An exposed strand edge, a phenylalanine and the face of a neighbouring helix posed a mixed chemical problem: the site offered a binder backbone hydrogen bonds, nonpolar surface and acidic side chains, all close together. The target was a HicB-like antitoxin domain-containing protein, and the binder was a nanobody. All structures were computed, and every binding verdict came from a predicted interface score, not a measurement.

Target sequence: MFIPAALHKDEHSAYGVTIPDLPGCFSCGDTVEEAVANARSAAYMHIDGMIEDGGFKNLAVSSIADLSQEPDYHGATWVMIEIDPAKISRQQIRFNVSWPQYLLDRVDEYTSANHETRSGFLAKAALLTMNQA

Starting nanobody: QVQLQESGGGLVQAGGSLRLSCTASGRTSSIAAMGWFRQAPGKEREFVATVIWHSPYTDYADSVKGRFTISRDNAKNTVYLQMNSLKPEDTAVYYCAAGPGYFGGGRLLEDYWGQGTQVTVSS

Here is the predicted structure of the unmutated complex.
């Protein structure tokens, strides 16, 4: 999904970003690319906080045509920020694996001793591996 | 690379006032939000107030609303925290923080921190 972001630059400042559909979400950067990347990161964190607070079901997305008529956004440059719903979903997905029995036995010993589940162990191992590359 | 320097801490009587300052140096064009956190002995660090560099938006913790006022001076790369009607429970180390993004609830993206300044409110 795409949400509108207002890009601002004054004579003596970096690029500032405001996301009207996420009140209280802001970013900046020395370049447009940096400011937008920071805005996308801030947007994910803002949405995650809304989900944790409860009641978040759908992000309402305003049109740029409507927003650009508001005095607060007069003269703003508009960019669209892509938000991947899968990166904020808390839905559990089931899948199957096939391992040698000795490996499963070792994993079960480890997870039992550490009060973990197979699913939790796999998720942790996947994140560690992807962050090491 | 942003360095933050706090000043203005000290000892004050309950009901009194104190003004904290925080000056940013280094790559200050990377600051969207700048504000204050505090940590009392044996407690977790908590949000106090923040200001946005390119917007009049401000945010405050409920515990300080109406007593504390945050302001900014962009030309000096400085944020100020005016603390009025101080209470003994405001006693803490006050930390300045800054970052290139803000996403609500006192949460900054990729933040930088100062060394802290002690505020002590005597009864």
């Amino acid at each position: 999904m795409f949400i509108p972001a207002a890009l601002h630059k004054d004579e003596h400042s970096a690029y500032g970003v405001t996301i009207p559909d996420l009140p209280g979400c802001f970013s900046c950067g020395d370049t447009v690319e940096e400011a937008v990347a920071n805005a996308r990161s801030a947007a994910y964190m803002h949405i995650d906080g809304m989900i944790e607070d409860g009641g978040f079901k759908n992000l309402a997305v305003s049109s740029i045509a409507d927003l650009s008529q508001e005095p607060d956004y007069h003269g703003a440059t508009w960019v669209m920020i892509e938000i991947d719903p899968a990166k904020i979903s808390r839905q559990q997905i089931r899948f199957n694996v096939s391992w040698p029995q000795y490996l499963l036995d070792r994993v079960d010993e480890y997870t039992s001793a550490n009060h973990e589940t197979r699913s939790g162990f796999l998720a942790k191992a996947a994140l560690l591996t992807m962050n090491q590359a | 690379q942003v360095q933050l320097q706090e000043s203005g801490g000290g000892l004050v009587q309950a009901g009194g006032s104190l003004r904290l300052s925080c000056t940013a140096s280094g790559r200050t064009s990377s600051i969207a939000a700048m504000g204050w956190f505090r940590q009392a002995p044996g407690k977790e660090r908590e949000f106090v107030a923040t200001v946005i560099w390119h917007s009049p938006y401000t945010d405050y913790a409920d515990s300080v609303k109406g007593r504390f006022t945050i302001s900014r001076d962009n030309a000096k790369n400085t944020v100020y925290l005016q603390m009025n009607s101080l209470k003994p429970e405001d006693t803490a180390v006050y930390y300045c923080a800054a970052g290139p993004g803000y996403f609500g609830g006192g949460r900054l993206l990729e933040d930088y921190w100062g060394q802290g300044t002690q505020v002590t409110v005597s009864s």

Residues were numbered sequentially along each chain, not by an antibody scheme. In the starting model, Pro100 and Tyr102 of the binder's CDR3 paired backbone to backbone with the target's strand at Cys28 and Phe26. CDR2 gathered around the Phe26 side chain, while CDR1 reached the target's Asp30. Each variant was built on and compared with the best design so far, the incumbent.

The first variant, Y57M in CDR2, was predicted to bind far worse. The binder's Tyr57 had rested against the target's Gly24 and Phe26, and with methionine there the complex could not be modelled reliably. A flexible thioether may have been a poor substitute for a flat ring on this surface, though there were no new contacts to check that idea against.

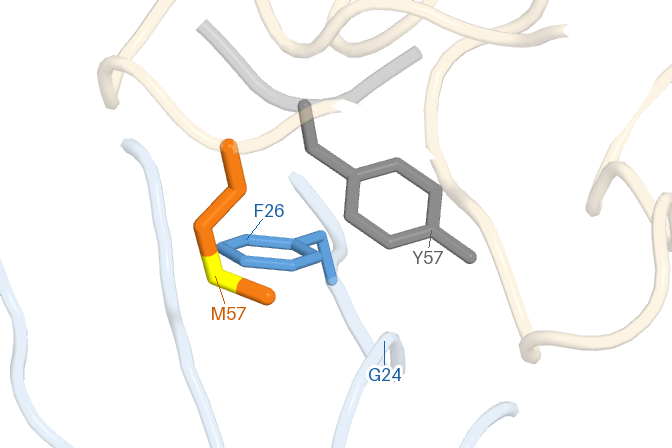
Y57M beside target Gly24 and Phe26, with the old side chain in gray, the new one in orange and target residues in blue. Here and below, any dashes link polar atoms that lie close in one sampled model; some don't hold up in repeat predictions, and the text doesn't count them.

The combination of I31K, S55F and L109I gave a predicted gain and became the incumbent. Binder position 31 only grazed the target's Cys28, before and after. Ser55 had touched just Phe26, whereas Phe55 spread across the target's His8, Thr18, Phe26, Asp72 and Tyr73. Its neighbours also gained: His54 met target His8 and hydrogen-bonded to Thr18, and Pro56 reached Asp72. In CDR3, position 109 shifted along the target helix from Asn38 and Ser41 to Ala42 and Met45. The new ring looked the likeliest contributor, but this variant could not separate the three mutations.

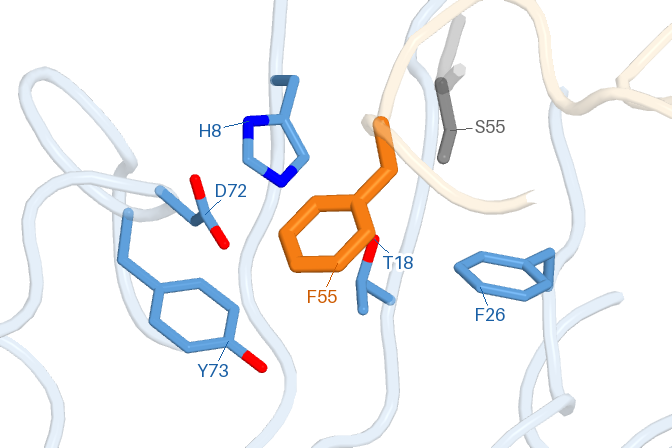
S55F with target His8, Thr18, Phe26, Asp72 and Tyr73.

F55A, made on the new incumbent, was predicted to destabilize the complex greatly. Ala55 kept only the contact with target Phe26. The binder's His54 lost its hydrogen bond to Thr18, Pro56 left Asp72, and Tyr102 no longer packed against Phe26. A new hydrogen bond from the Phe103 backbone to target His46 did not compensate. This single mutation suggested that the phenyl ring both covered target surface and held nearby binder residues in place.

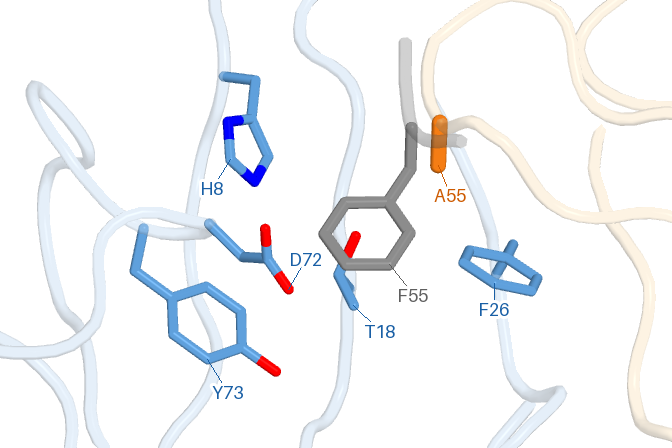
F55A with target His8, Thr18, Phe26, Asp72 and Tyr73.

S30N in CDR1 was inferior by the score. Serine and asparagine each made only glancing contact with the target's Cys28, so the contacts did not explain the loss. Ser30 was kept.

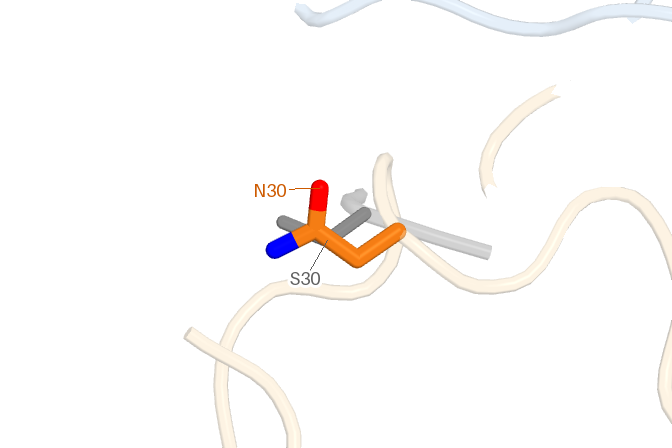
S30N, with no target residue near enough to be drawn.

Together, F55K, P56N and F103H produced a large predicted loss. Lys55 touched only target Phe26, and Asn56 had no lasting contact where proline had met Asp72. His103 still lay against the target's Met45 and His46. Meanwhile, the binder's His54 lost its packing with His8 and Val17 and its hydrogen bond to Thr18. The resemblance to F55A hinted that a long, charged chain could not replace the ring, although removing proline's rigidity or making position 103 more polar could also have mattered.

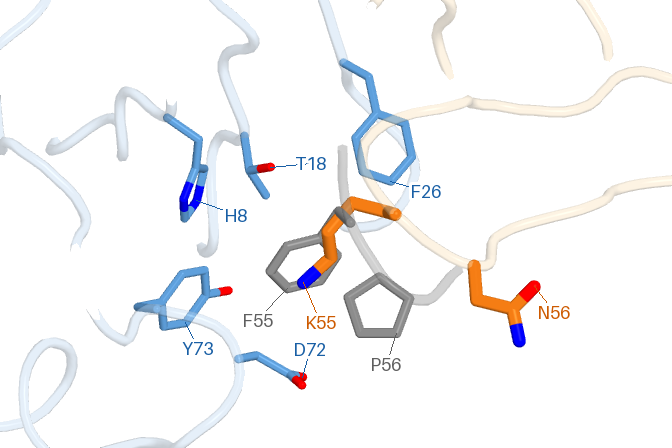
F55K and P56N with target His8, Thr18, Phe26, Asp72 and Tyr73.

A32Y in CDR1 was predicted to be very harmful. Ala32 had fitted against Ser27 and Cys28 of the target strand, and tyrosine retained only Cys28. The binder's Lys31 picked up target Ala14, but His54 again lost its bond to Thr18. There was probably room for a methyl group beside the strand, but a ring may have forced the loops to shift.

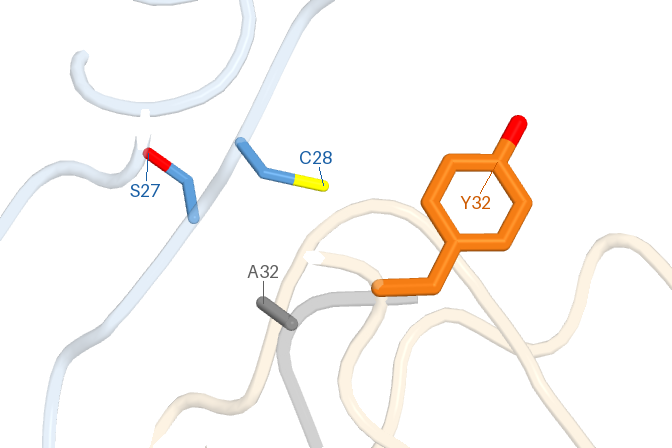
A32Y beside target Ser27 and Cys28.

A variant carrying S29G, Y57R and Y102F was predicted to bind far worse. In the incumbent, Ser29 hydrogen-bonded to target Asp30, Tyr57 covered Gly24 and Phe26, and Tyr102 met Phe26 through both packing and a backbone hydrogen bond. The variant had no trustworthy placement on the target. That echoed the earlier replacement of Tyr57, but two other hydroxyls had been removed as well, so the blame could not be assigned.

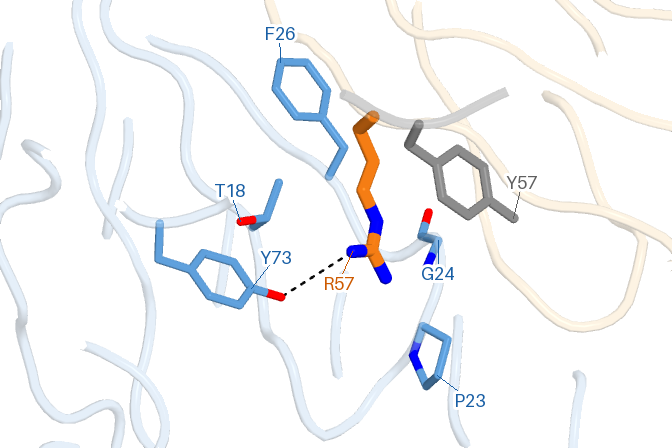
Y57R with target Thr18, Pro23, Gly24, Phe26 and Tyr73.

I52M, Y102H and G104E together were far inferior by the score. Ile52 and Tyr102 had both leaned on target Phe26, and Gly104 had made a backbone hydrogen bond with Gly24. No dependable bound arrangement emerged afterwards. Disturbing two partners of Phe26 at once could have been responsible, as could bringing a negative charge to a site with several aspartates.

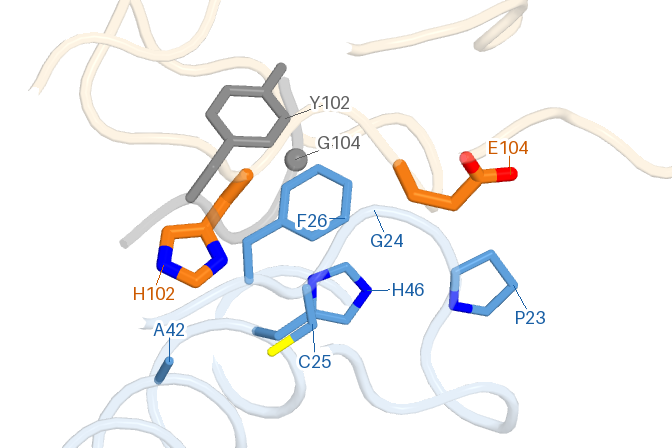
Y102H and G104E with target Pro23, Gly24, Cys25, Phe26, Ala42 and His46.

Y57V brought a large predicted loss. As with methionine, a model in which Tyr57 lay over target Gly24 and Phe26 gave way to one too uncertain to interpret. Both a flexible and a branched nonpolar side chain had now fallen short as single mutations. Hydrophobicity alone therefore seemed insufficient, and the position probably depended on tyrosine's ring, its hydroxyl or both.

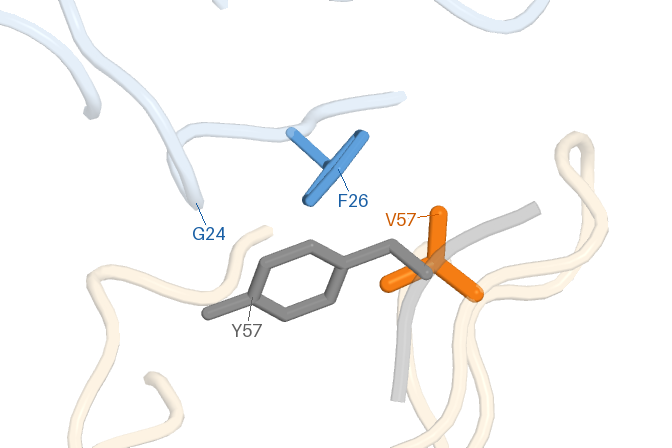
Y57V beside target Gly24 and Phe26.

I109L, a return to the starting residue, was predicted to bind better and was carried forward. Ile109 had touched target Ala42 and Met45. Leucine kept Met45 and regained Asn38 and Ser41, while the binder's Phe103 recovered Ala42. Leucine branches one carbon farther from the backbone, which apparently let the two side chains share the helix face more effectively. The result also implied that the earlier triple mutant had improved despite L109I. The incumbent now differed from the start only by I31K and S55F.

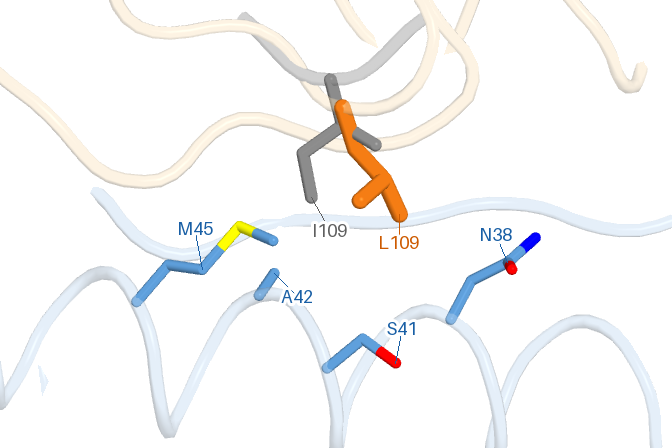
I109L with target Asn38, Ser41, Ala42 and Met45.

G104Y in CDR3 was predicted to stabilize the complex, and this variant became the incumbent. Glycine's backbone hydrogen bond with target Gly24 disappeared. In exchange, Tyr104 lay along the target helix over His46, Gly49, Met50 and Asp53, hydrogen-bonding to Asp53 and, through its backbone, to His46. A glycine in a helix leaves a shallow hollow, and Gly49 plausibly made room for the ring, with the aspartate available to accept a bond from the hydroxyl. The binder evidently did not require glycine at position 104.

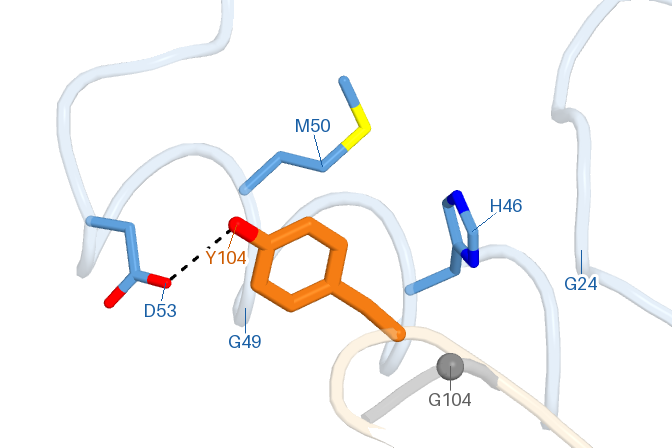
G104Y with target Gly24, His46, Gly49, Met50 and Asp53.

G101Q, in the same loop, was predicted to be harmful. Gly101 had only skimmed target Phe26 and Ser27. Glutamine reached the helix, hydrogen-bonding to the Asn38 backbone and to Ser41 and touching Ala42, but the binder's Leu109 lost its hold on Asn38 and Ser41. The two side chains appeared to compete for one patch. Polar groups must shed water to enter an interface, so the new bonds may have been worth less than the packing they displaced.

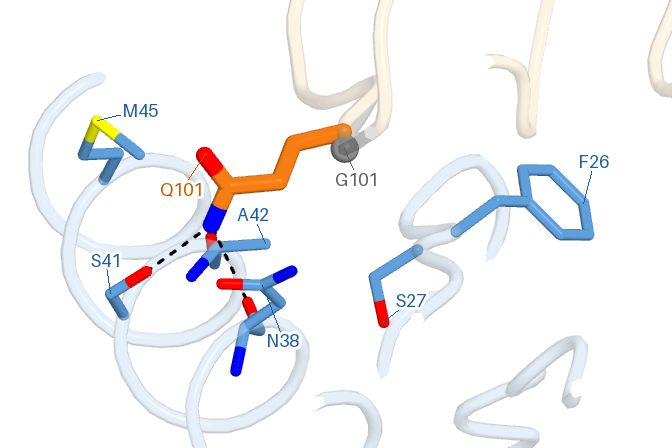
G101Q with target Phe26, Ser27, Asn38, Ser41, Ala42 and Met45.

T28Y in CDR1 was predicted to be harmless, ranking about level with the incumbent, and was not adopted. Thr28 had scarcely reached target Ala14 and Cys28. Tyrosine settled against His12, Ser13 and Ala14 and hydrogen-bonded to the Ser13 backbone. These added contacts lay at the edge of the site, where their benefit may have been offset by the cost of immobilizing exposed groups.

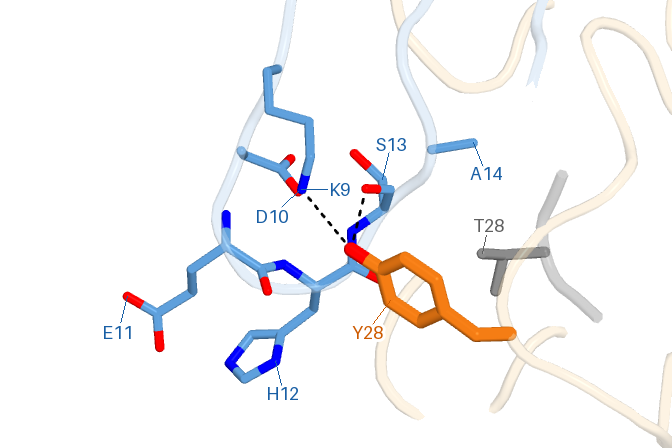
T28Y with target Lys9, Asp10, Glu11, His12, Ser13 and Ala14.

Y102F, this time on its own, was predicted to bind worse. In the incumbent, Tyr102 packed against target Gly24 and Phe26 and shared a backbone hydrogen bond with Phe26. Phenylalanine preserved that bond but lost the packing. Since only the hydroxyl had been removed, it may have helped to seat the ring, although it had no evident hydrogen-bond partner on the target.

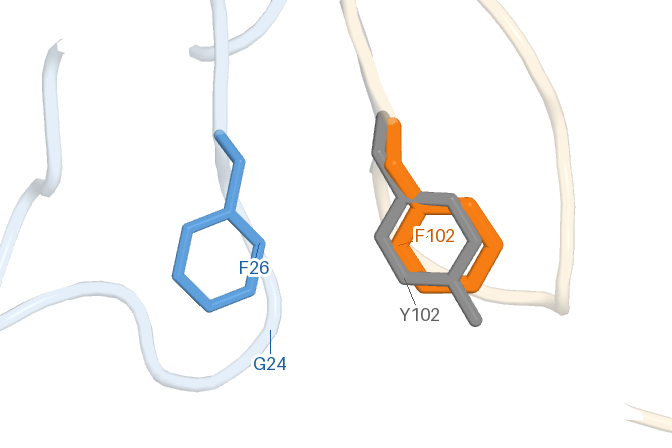
Y102F beside target Gly24 and Phe26.

Y102H alone was predicted to destabilize the complex severely. Locally, little seemed amiss: histidine kept the packing against target Gly24 and Phe26, kept the backbone bond, and added a hydrogen bond to the Gly24 backbone. The losses appeared in the other loops, where binder Ser29, Ala32 and His54 stopped packing against target Asp30, Ser27 and Gly16, respectively. The smaller, more polar ring may have made its own contacts at the price of shifting the rest of the nanobody.

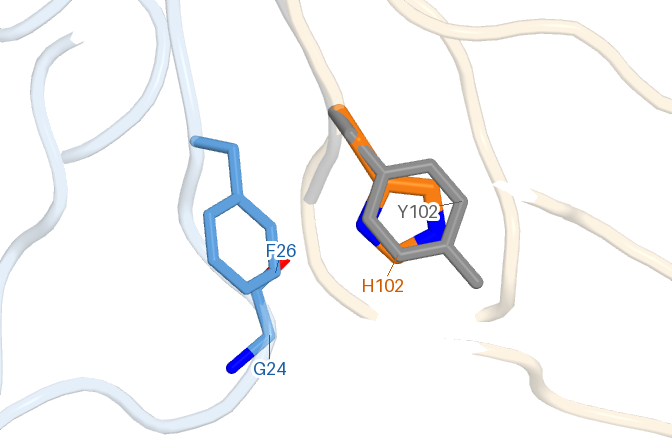
Y102H beside target Gly24 and Phe26.

The best design overall was the incumbent carrying I31K, S55F and G104Y. It was predicted to bind far better than the starting nanobody, and its interface was modelled with confidence.

Final nanobody: QVQLQESGGGLVQAGGSLRLSCTASGRTSSKAAMGWFRQAPGKEREFVATVIWHFPYTDYADSVKGRFTISRDNAKNTVYLQMNSLKPEDTAVYYCAAGPGYFYGGRLLEDYWGQGTQVTVSS

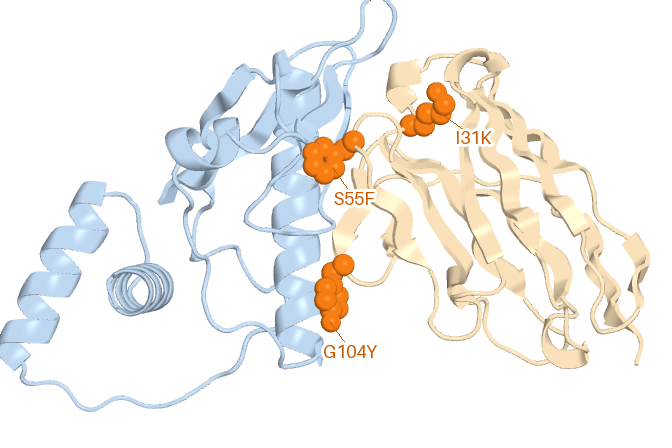
The whole final complex, with the target in pale blue, the binder in pale orange and the side chains that differ from the start as orange spheres.

Overall, the predictions favored a binder that paired its backbone with the target strand through Pro100 and Tyr102 and surrounded target Phe26 with Ile52, His54, Phe55, Tyr57 and Tyr102. Among the residues tried, binder position 55 did best with a phenyl ring broad enough to reach target His8, Thr18, Asp72 and Tyr73, while positions 57 and 102 did best with tyrosine. Along the target helix, the preferred arrangement was leucine at 109 beside Phe103, with tyrosine at 104 extending over Gly49 to Asp53. The binder's Arg27 and Ser29 supplied a salt bridge and a hydrogen bond to target Asp30, though neither was tested alone, and Lys31 was carried along without any separate evidence of benefit.

The predictions disfavored non-aromatic replacements at binder positions 55 and 57, phenylalanine or histidine at 102, a bulky ring in place of Ala32, glutamine in place of Gly101 and, for unclear reasons, asparagine at 30. Extra contacts alone did not ensure a predicted gain: those at the rim changed little, and new hydrogen bonds did not pay when packing elsewhere in the interface was lost.